The target was a glutaredoxin from Alphaproteobacteria.

Target sequence: MSGIHEFIDNEVKTNDVVLFMKGTPQFPQCGFSGQVVQILDYLGVDYKGVNVLADAEIRQGIKDYSNWPTIPQLYVKGEFVGGCDIVREMFQSGELQTHLQGQGVAVRGAA

Starting nanobody, numbered sequentially along its chain: QVQLVETGGGLVQPGGSLRLSCTASGFNVINSIMNWVRQAPGKGLEWLSRILYLEGFTKYADSVKGRFTISRDNAKNTLYLQMNSLQPDDTAVYFCARLEFDYFDYSSLYYSWGQGTQVTVSS

Modelled complex:
């Protein structure tokens, strides 16, 4: 098991919500990553952003870890939820909010 | 043409307050994700605050939370930063910035910046 795989596994398992993205939550550098940031900020979700542009090993490692070819990648309670298209669709339908609440993640306006 | 013009900077004593303004032209601030960012001498950019397009929800960096307040006046097409309890390490050039997605291709993202306004906190 590579060192980068162990790093990624630790990040997704020790943080409730992790977003692997291009750029940072403060300065997204790709529209797909920026859209997920906007969704999470709208929902008031606390999350950790991991900038894959800062380390090519992380960028390739996360694709291998998830067997998913694109960035961004959203993890909730250690489970891969999806990339931008999936997250956006779930947000529009209300399924993202329901999934986060069902996992015990605080969401804006939840009772 | 998109333009952002910051005003309201100046010299202020520690503990003082300033209100920065960012007047926008070429777009409407209500329809945009607007940010305040600063750059201290010899340092990189530090993101401070964002006001979201959808509901106007705000977010702050921990370093300014409780002291700074972002707001907007949609009728004047102007973004504001109210800065209270200023300290010498708040000395910086302050920029407003628009984060924009391409309307037809959401994969594209870019920033529009103002030229900045200097804030100096010194006794």
């Amino acid at each position: 098991m590579s060192g980068i795989h162990e790093f990624i596994d630790n990040e997704v398992k020790t943080n409730d919500v992790v977003l692997f993205m291009k750029g940072t939550p403060q300065f997204p550098q790709c529209g797909f990553s920026g859209q997920v940031v906007q969704i999470l900020d709208y929902l008031g979700v606390d999350y950790k952003g991991v900038n894959v542009l800062a380390d090519a090993e992380i960028r390739q490692g996360i694709k291998d870890y998830s067997n998913w070819p694109t960035i961004p990648q959203l993890y909730v309670k250690g489970e891969f939820v999806g990339g931008c298209d999936i997250v956006r669709e779930m947000f529009q339908s209300g399924e993202l909010q329901t999934h986060l609440q069902g996992q015990g993640v605080a969401v804006r306006g939840a009772a | 043409q998109v333009q952002l013009v910051e005003t309201g900077g100046g010299l202020v004593q520690p503990g003082g307050s300033l209100r920065l303004s960012c007047t926008a032209s070429g777009f409407n601030v209500i329809n945009s994700i607007m940010n305040w960012v600063r750059q201290a001498p010899g340092k990189g950019l530090e993101w401070l605050s964002r006001i979201l397009y959808l509901e106007g929800f705000t977010k702050y960096a921990d370093s300014v939370k409780g002291r700074f307040t972002i707001s907007r006046d949609n009728a004047k097409n102007t973004l504001y930063l109210q800065m209270n309890s200023l300290q010498p390490d708040d000395t910086a050039v302050y920029f407003c910035a628009r984060l924009e997605f391409d309307y037809f291709d959401y994969s594209s993202l870019y920033y529009s910046w103002g030229q900045g306004t200097q804030v100096t906190v010194s006794s």

All structures and binding outcomes came from computed models of the complex, and none was measured.

The first step changed the nanobody's Glu55 to Met in CDR2 and Tyr106 to Phe in CDR3. The old residues touched the target's Tyr42 and Gln35, respectively. Predicted binding was about the same, so the starting sequence remained the working design. Met55 still met Tyr42, Phe106 shifted to target Phe32, and a little packing was lost elsewhere.

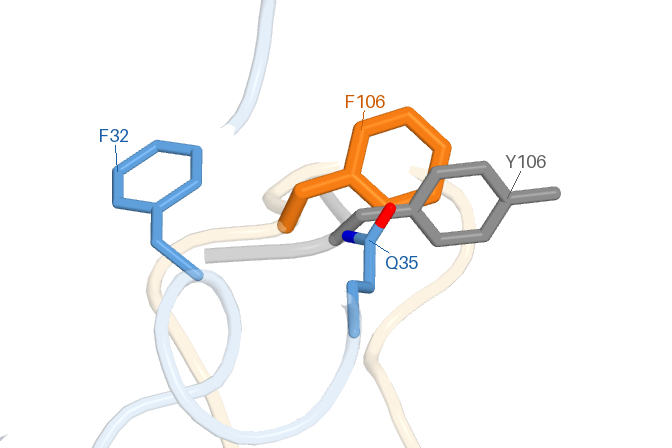
Tyr106 to Phe, with the old side chain in gray, the new one in orange, and target Phe32 and Gln35 in blue. The close-ups each come from a single predicted structure, whose polar contacts are dashed; only those that persist from model to model count as bonds in the text.

Next came Ser107 to Asn and Leu109 to Val in CDR3. Ser107 made a backbone-to-backbone hydrogen bond with target Gly31 and touched Phe32, while Leu109 lay along the target from Pru28 to Gly31. The modelled interface deteriorated. The variant could not be placed reliably, leaving its contacts and each substitution's role unclear.

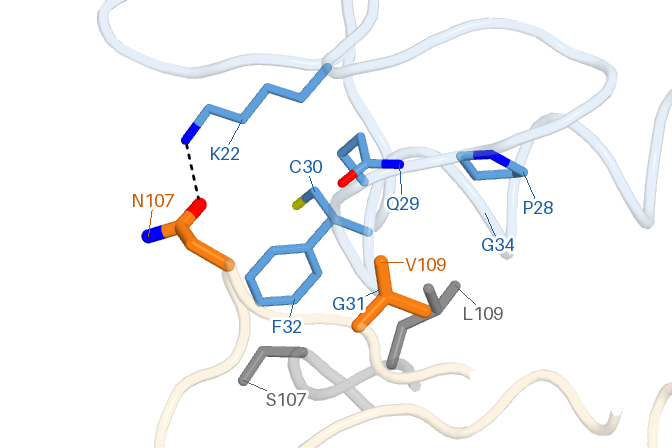
Ser107 to Asn and Leu109 to Val, with the target stretch from Pro28 to Phe32.

Arg50 to Tyr replaced a CDR2 residue that hydrogen-bonded to the backbone of target Pro25 and Gln26 and formed a salt bridge with Asp41. Predicted binding was much weaker, and no dependable binding mode emerged. A neutral, rigid ring probably could not span both sites as the long, charged arginine had.

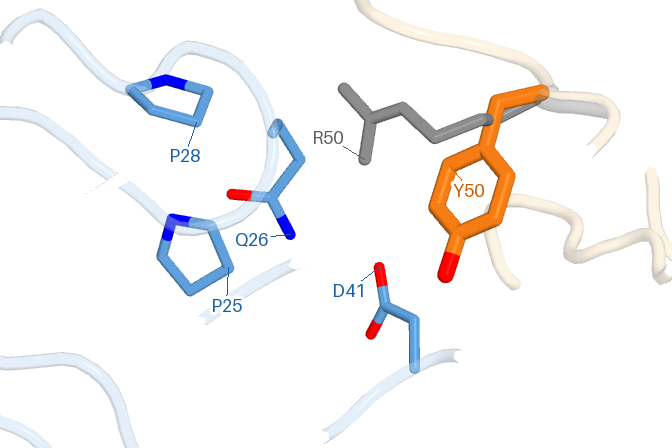
Arg50 to Tyr, overlaid on the earlier design's pose, with target Pro25, Gln26 and Asp41.

Tyr106 to Ala removed the CDR3 ring that rested against target Gln35. The modelled interface improved, and this variant became the working design. Ala106 sat against target Phe32, and their backbones formed a new hydrogen bond. Since Phe106 had not made this bond, losing the ring may have let the loop settle closer.

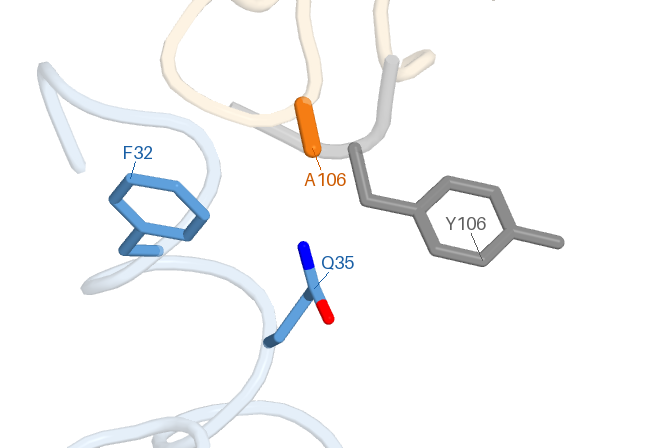
Tyr106 to Ala, with target Phe32 and Gln35.

Ser107 to Gln and Leu109 to Ser altered the pair that covered the target from Pro28 to Phe32. Predicted binding weakened sharply, and the nanobody's placement was uncertain. Serine may have offered too little nonpolar surface, or glutamine may have crowded the loop, but the effects could not be separated.

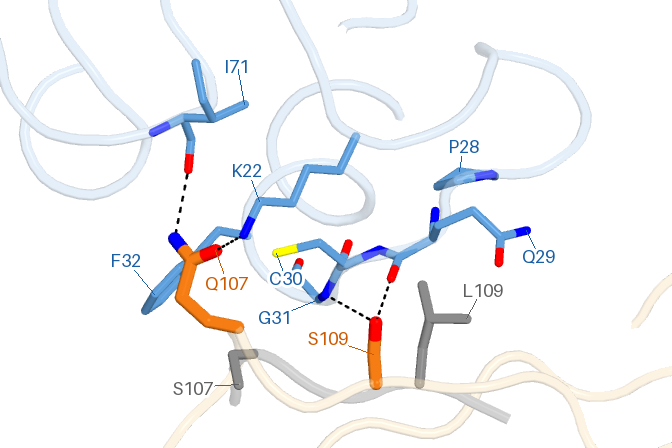
Ser107 to Gln and Leu109 to Ser, with target Lys22, Pro28 through Phe32, and Ile71.

Arg50 to Val put a short, branched residue in place of the link to target Pro25, Gln26 and Asp41. The modelled interface deteriorated greatly, with no trustworthy arrangement of the complex. As both a large and a small replacement had fared badly, arginine's charge and hydrogen bonds seemed more important than its bulk.

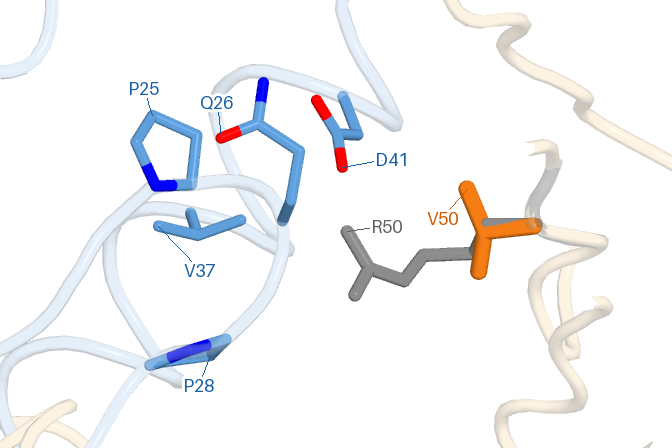
Arg50 to Val, overlaid on the earlier design's pose, with target Pro25, Gln26, Val37 and Asp41.

Ser108 to Lys changed a CDR3 residue that only grazed target Gly31. Predicted binding was stronger, and Lys108 joined Ala106 in the working design. The lysine had equally marginal contact with Gly31, so the contacts did not explain the gain.

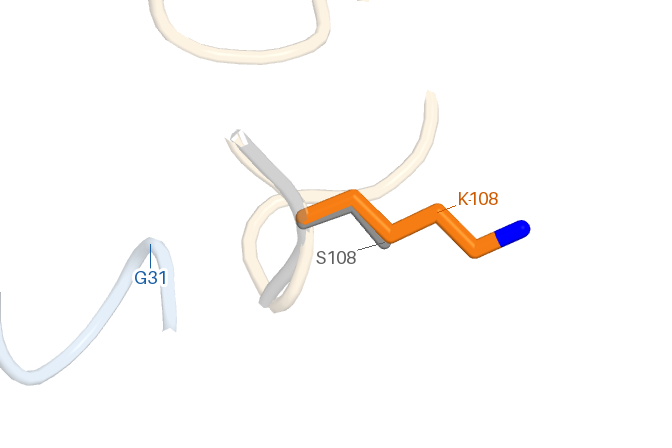
Ser108 to Lys, with target Gly31.

The next step paired Phe57 to Tyr with Ser107 to Asp. Phe57, in CDR2, leaned on target Tyr42 and Arg108, while Ser107 met Gly31 and Phe32. The modelled interface deteriorated, although both new residues kept those contacts. An acidic group held near the target may have been costly to desolvate, though the added tyrosine hydroxyl could also have contributed.

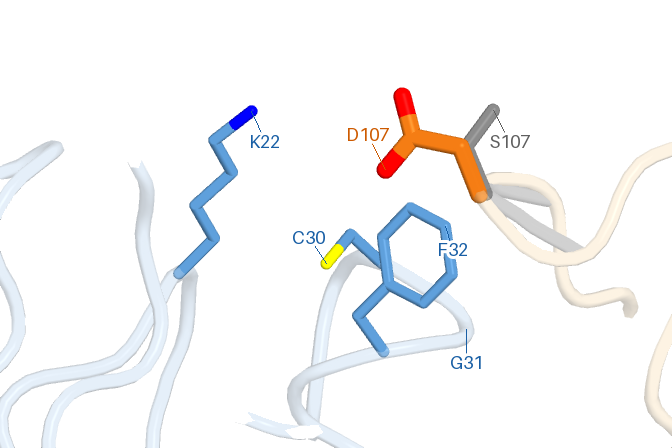
Ser107 to Asp, with target Lys22, Cys30, Gly31 and Phe32.

Ser107 to Pro was a lone substitution at the position beside target Gly31 and Phe32. Much weaker predicted binding followed. The backbone hydrogen bond and the packing both persisted, offering no explanation. Proline's ring might have strained or crowded a closely fitted turn.

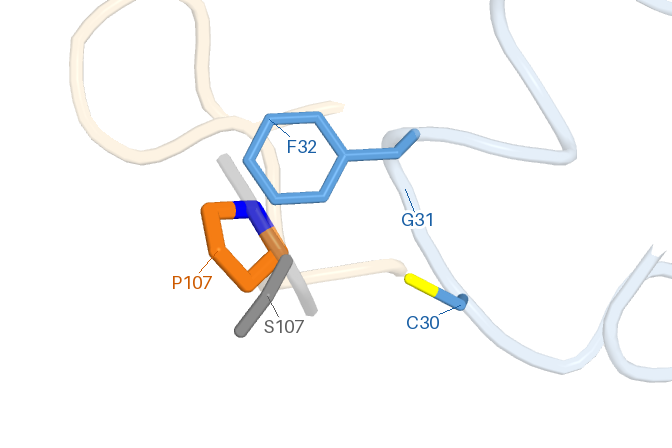
Ser107 to Pro, with target Cys30, Gly31 and Phe32.

Leu52 to Ser shortened a CDR2 side chain that lay against target Asp41 and Tyr42. Predicted binding hardly changed, and the working design kept leucine. Ser52 only brushed target Gln38, which lost contact with the nanobody's Tyr53 and gained contact with its Phe101. The leucine's packing appeared dispensable, or was offset by this rearrangement.

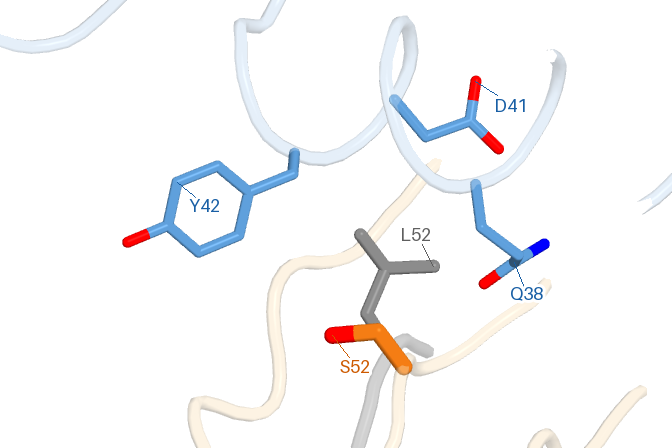
Leu52 to Ser, with target Gln38, Asp41 and Tyr42.

Glu55 to Gly was then combined with Ser107 to Asp. In the working design, Glu55 both touched and hydrogen-bonded to target Tyr42, and Ser107 still met Gly31 and Phe32. The modelled interface deteriorated markedly. Gly55 had no lasting contact, although the nanobody's Leu54 now reached Tyr42, and Asp107 kept the serine's contacts. Losing the glutamate's hold may have added to a cost from aspartate, but neither was tested alone.

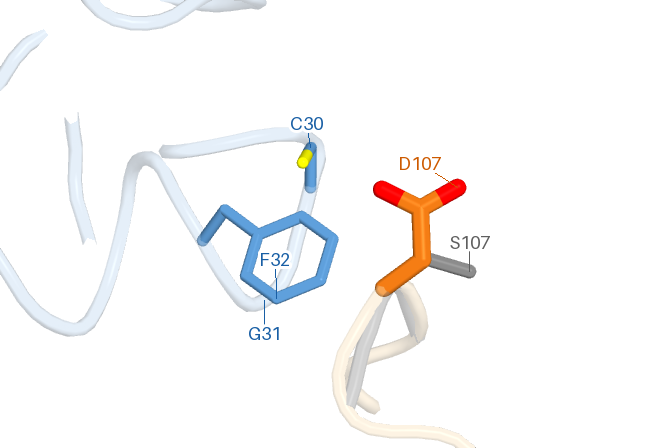
Ser107 to Asp, with target Cys30, Gly31 and Phe32.

Leu52 to Lys brought a positive charge to the position next to target Asp41 and Tyr42. Predicted binding became far weaker. Lys52 hydrogen-bonded to target Gln38 instead of pairing with Asp41, while the nanobody's Phe57 gained contact with Asp41 and its Phe101 with Gln38. Because serine had been tolerated, the likelier problem was lysine's length, or its charge near the nanobody's Arg50 and Lys59.

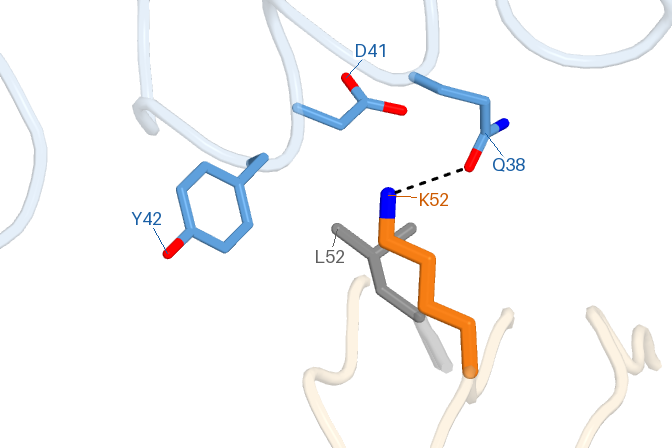
Leu52 to Lys, with target Gln38, Asp41 and Tyr42.

Tyr53 to Asp in CDR2 came together with Glu100 to Ser in CDR3. Tyr53 rested on target Gln38, whereas Glu100 had no consistent partner on the target. The modelled interface improved, and both substitutions entered the working design. Asp53 scarcely reached Gln38 and Ser100 made no stable contact, so the contacts left the gain unexplained, and neither substitution could be credited alone.

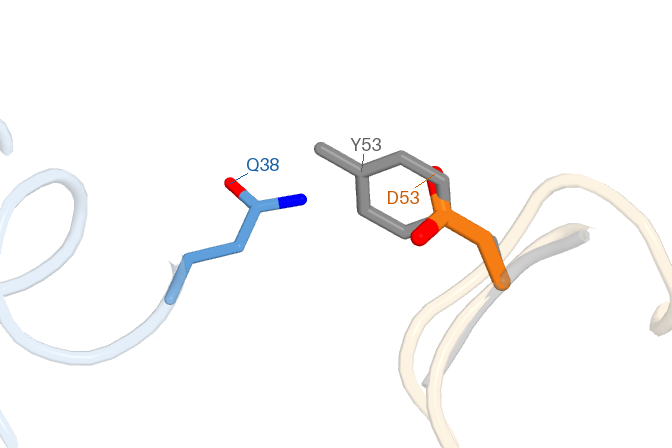
Tyr53 to Asp, with target Gln38.

Ile33 to His changed a CDR1 residue that sat against target Gln38. Predicted binding was weaker, even though His33 kept that contact and added a hydrogen bond to it. The bond perhaps did not repay the cost of partly burying a polar ring.

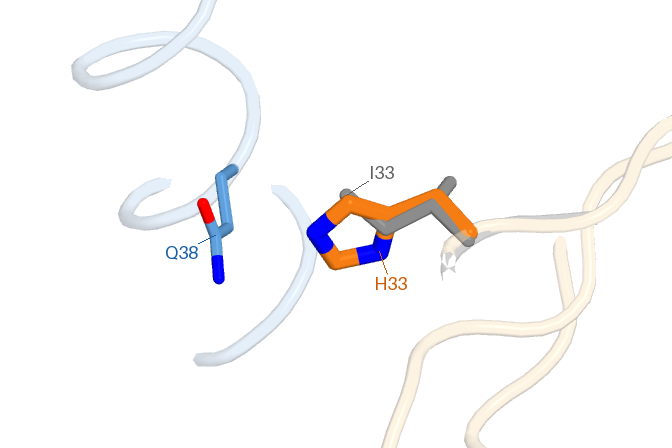
Ile33 to His, with target Gln38.

Ile33 to Tyr and Arg50 to Phe replaced the residue touching target Gln38 and the one linking Pro25, Gln26 and Asp41. The modelled interface deteriorated severely. Tyr33 kept the Gln38 contact and hydrogen-bonded to Asp41, but Phe50 merely lay against Asp41. The nanobody's Lys59 also lost its salt bridge to that residue, and its Phe57 moved from target Tyr42 to Gly44. A new salt bridge from Glu55 to target Arg108 apparently could not make up for the disrupted polar network.

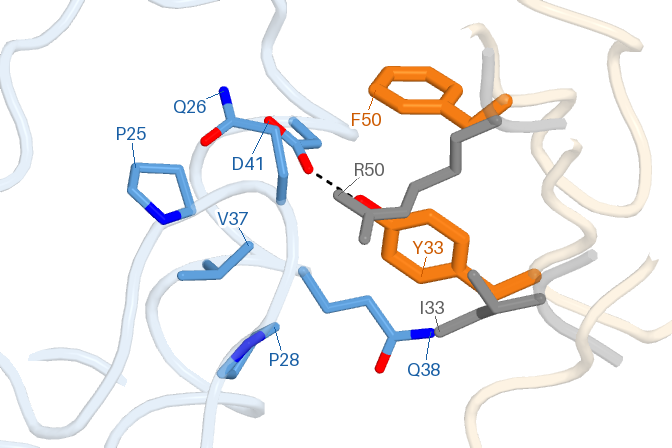
Ile33 to Tyr and Arg50 to Phe, with target Pro25, Gln26, Gln38 and Asp41.

Tyr111 to His altered a CDR3 residue that contacted target Phe27 and hydrogen-bonded to the backbone of Pro28. Predicted binding held about level, and tyrosine stayed. His111 preserved both interactions, while the nanobody's Leu99 and Phe101 gained contacts with target Pro28 and Gln38, respectively. Either ring seemed able to supply a flat surface and a hydrogen-bond donor.

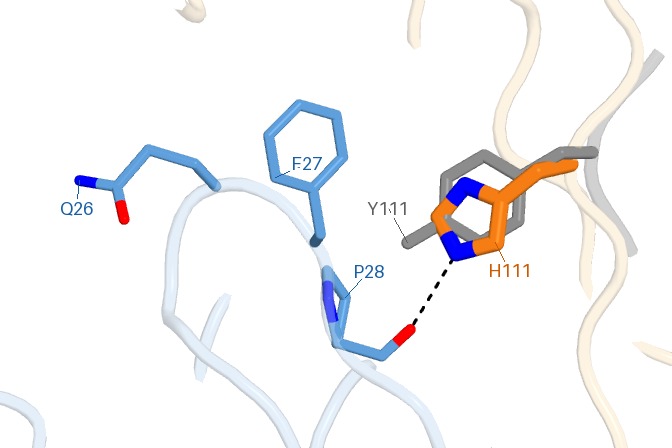
Tyr111 to His, with target Gln26, Phe27 and Pro28.

Another step combined Leu52 to Lys with Ala106 to Gln. Leu52 touched target Asp41 and Tyr42, and Ala106 engaged Phe32 through packing and a backbone hydrogen bond. Predicted binding was much weaker. Gln106 retained both interactions, but Lys52 turned to target Gln38, and the nanobody's Arg50 lost its salt bridge with Asp41. Lysine was the likelier cause, given its earlier effect alone, though a cost from glutamine remained possible.

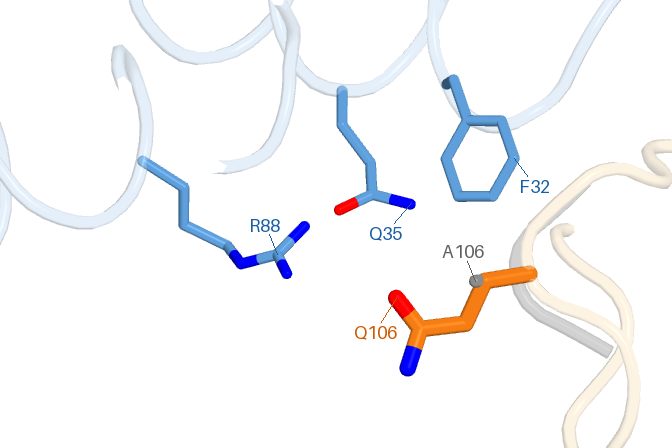
Ala106 to Gln, with target Phe32, Gln35 and Arg88.

The best design overall carried Tyr53 to Asp, Glu100 to Ser, Tyr106 to Ala and Ser108 to Lys. Its interface was modelled with confidence, and its predicted binding was far stronger than that of the starting nanobody.

Final sequence: QVQLVETGGGLVQPGGSLRLSCTASGFNVINSIMNWVRQAPGKGLEWLSRILDLEGFTKYADSVKGRFTISRDNAKNTLYLQMNSLQPDDTAVYFCARLSFDYFDASKLYYSWGQGTQVTVSS

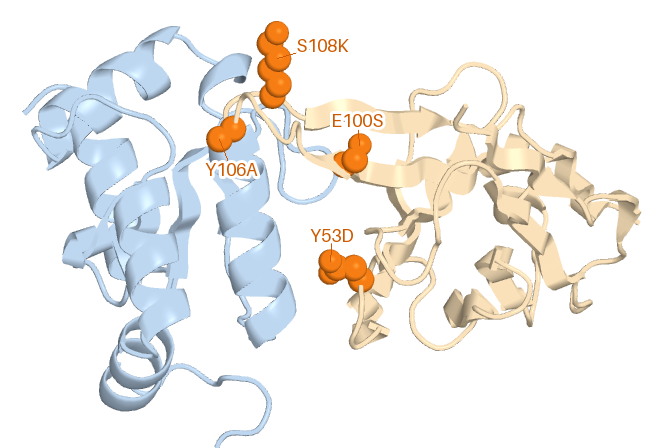
The whole final complex, with the target in pale blue, the nanobody in pale orange, and side chains that differ from the start as orange spheres.

Against this target, the predictions favored arginine at binder position 50, linking the backbone of target Pro25 and Gln26 to Asp41, with the binder's Lys59 pairing with the same acid. They also favored a CDR3 lying close along the target from Pro28 to Phe32, with small residues at 106 and 107, alanine and serine, and leucine retained at 109. Position 111 suited a hydrogen-bonding ring, tyrosine or histidine, which met target Phe27 alongside the framework's Val37 and Trp47. The binder's Ile33, Phe57 and Phe101 supplied nonpolar packing against target Gln38, Tyr42 and Gln35, respectively. At the margins, the binder's Lys108 and the pairing of Asp53 with Ser100 were favored despite little direct contact.

The predictions argued against replacing the binder's Arg50, enlarging Ser107 or making it proline, shrinking Leu109, and placing lysine at 52, a polar ring at 33 or an aromatic ring at 106. Apart from proline, the evidence at 107 and 109 came only from paired substitutions and was therefore less certain.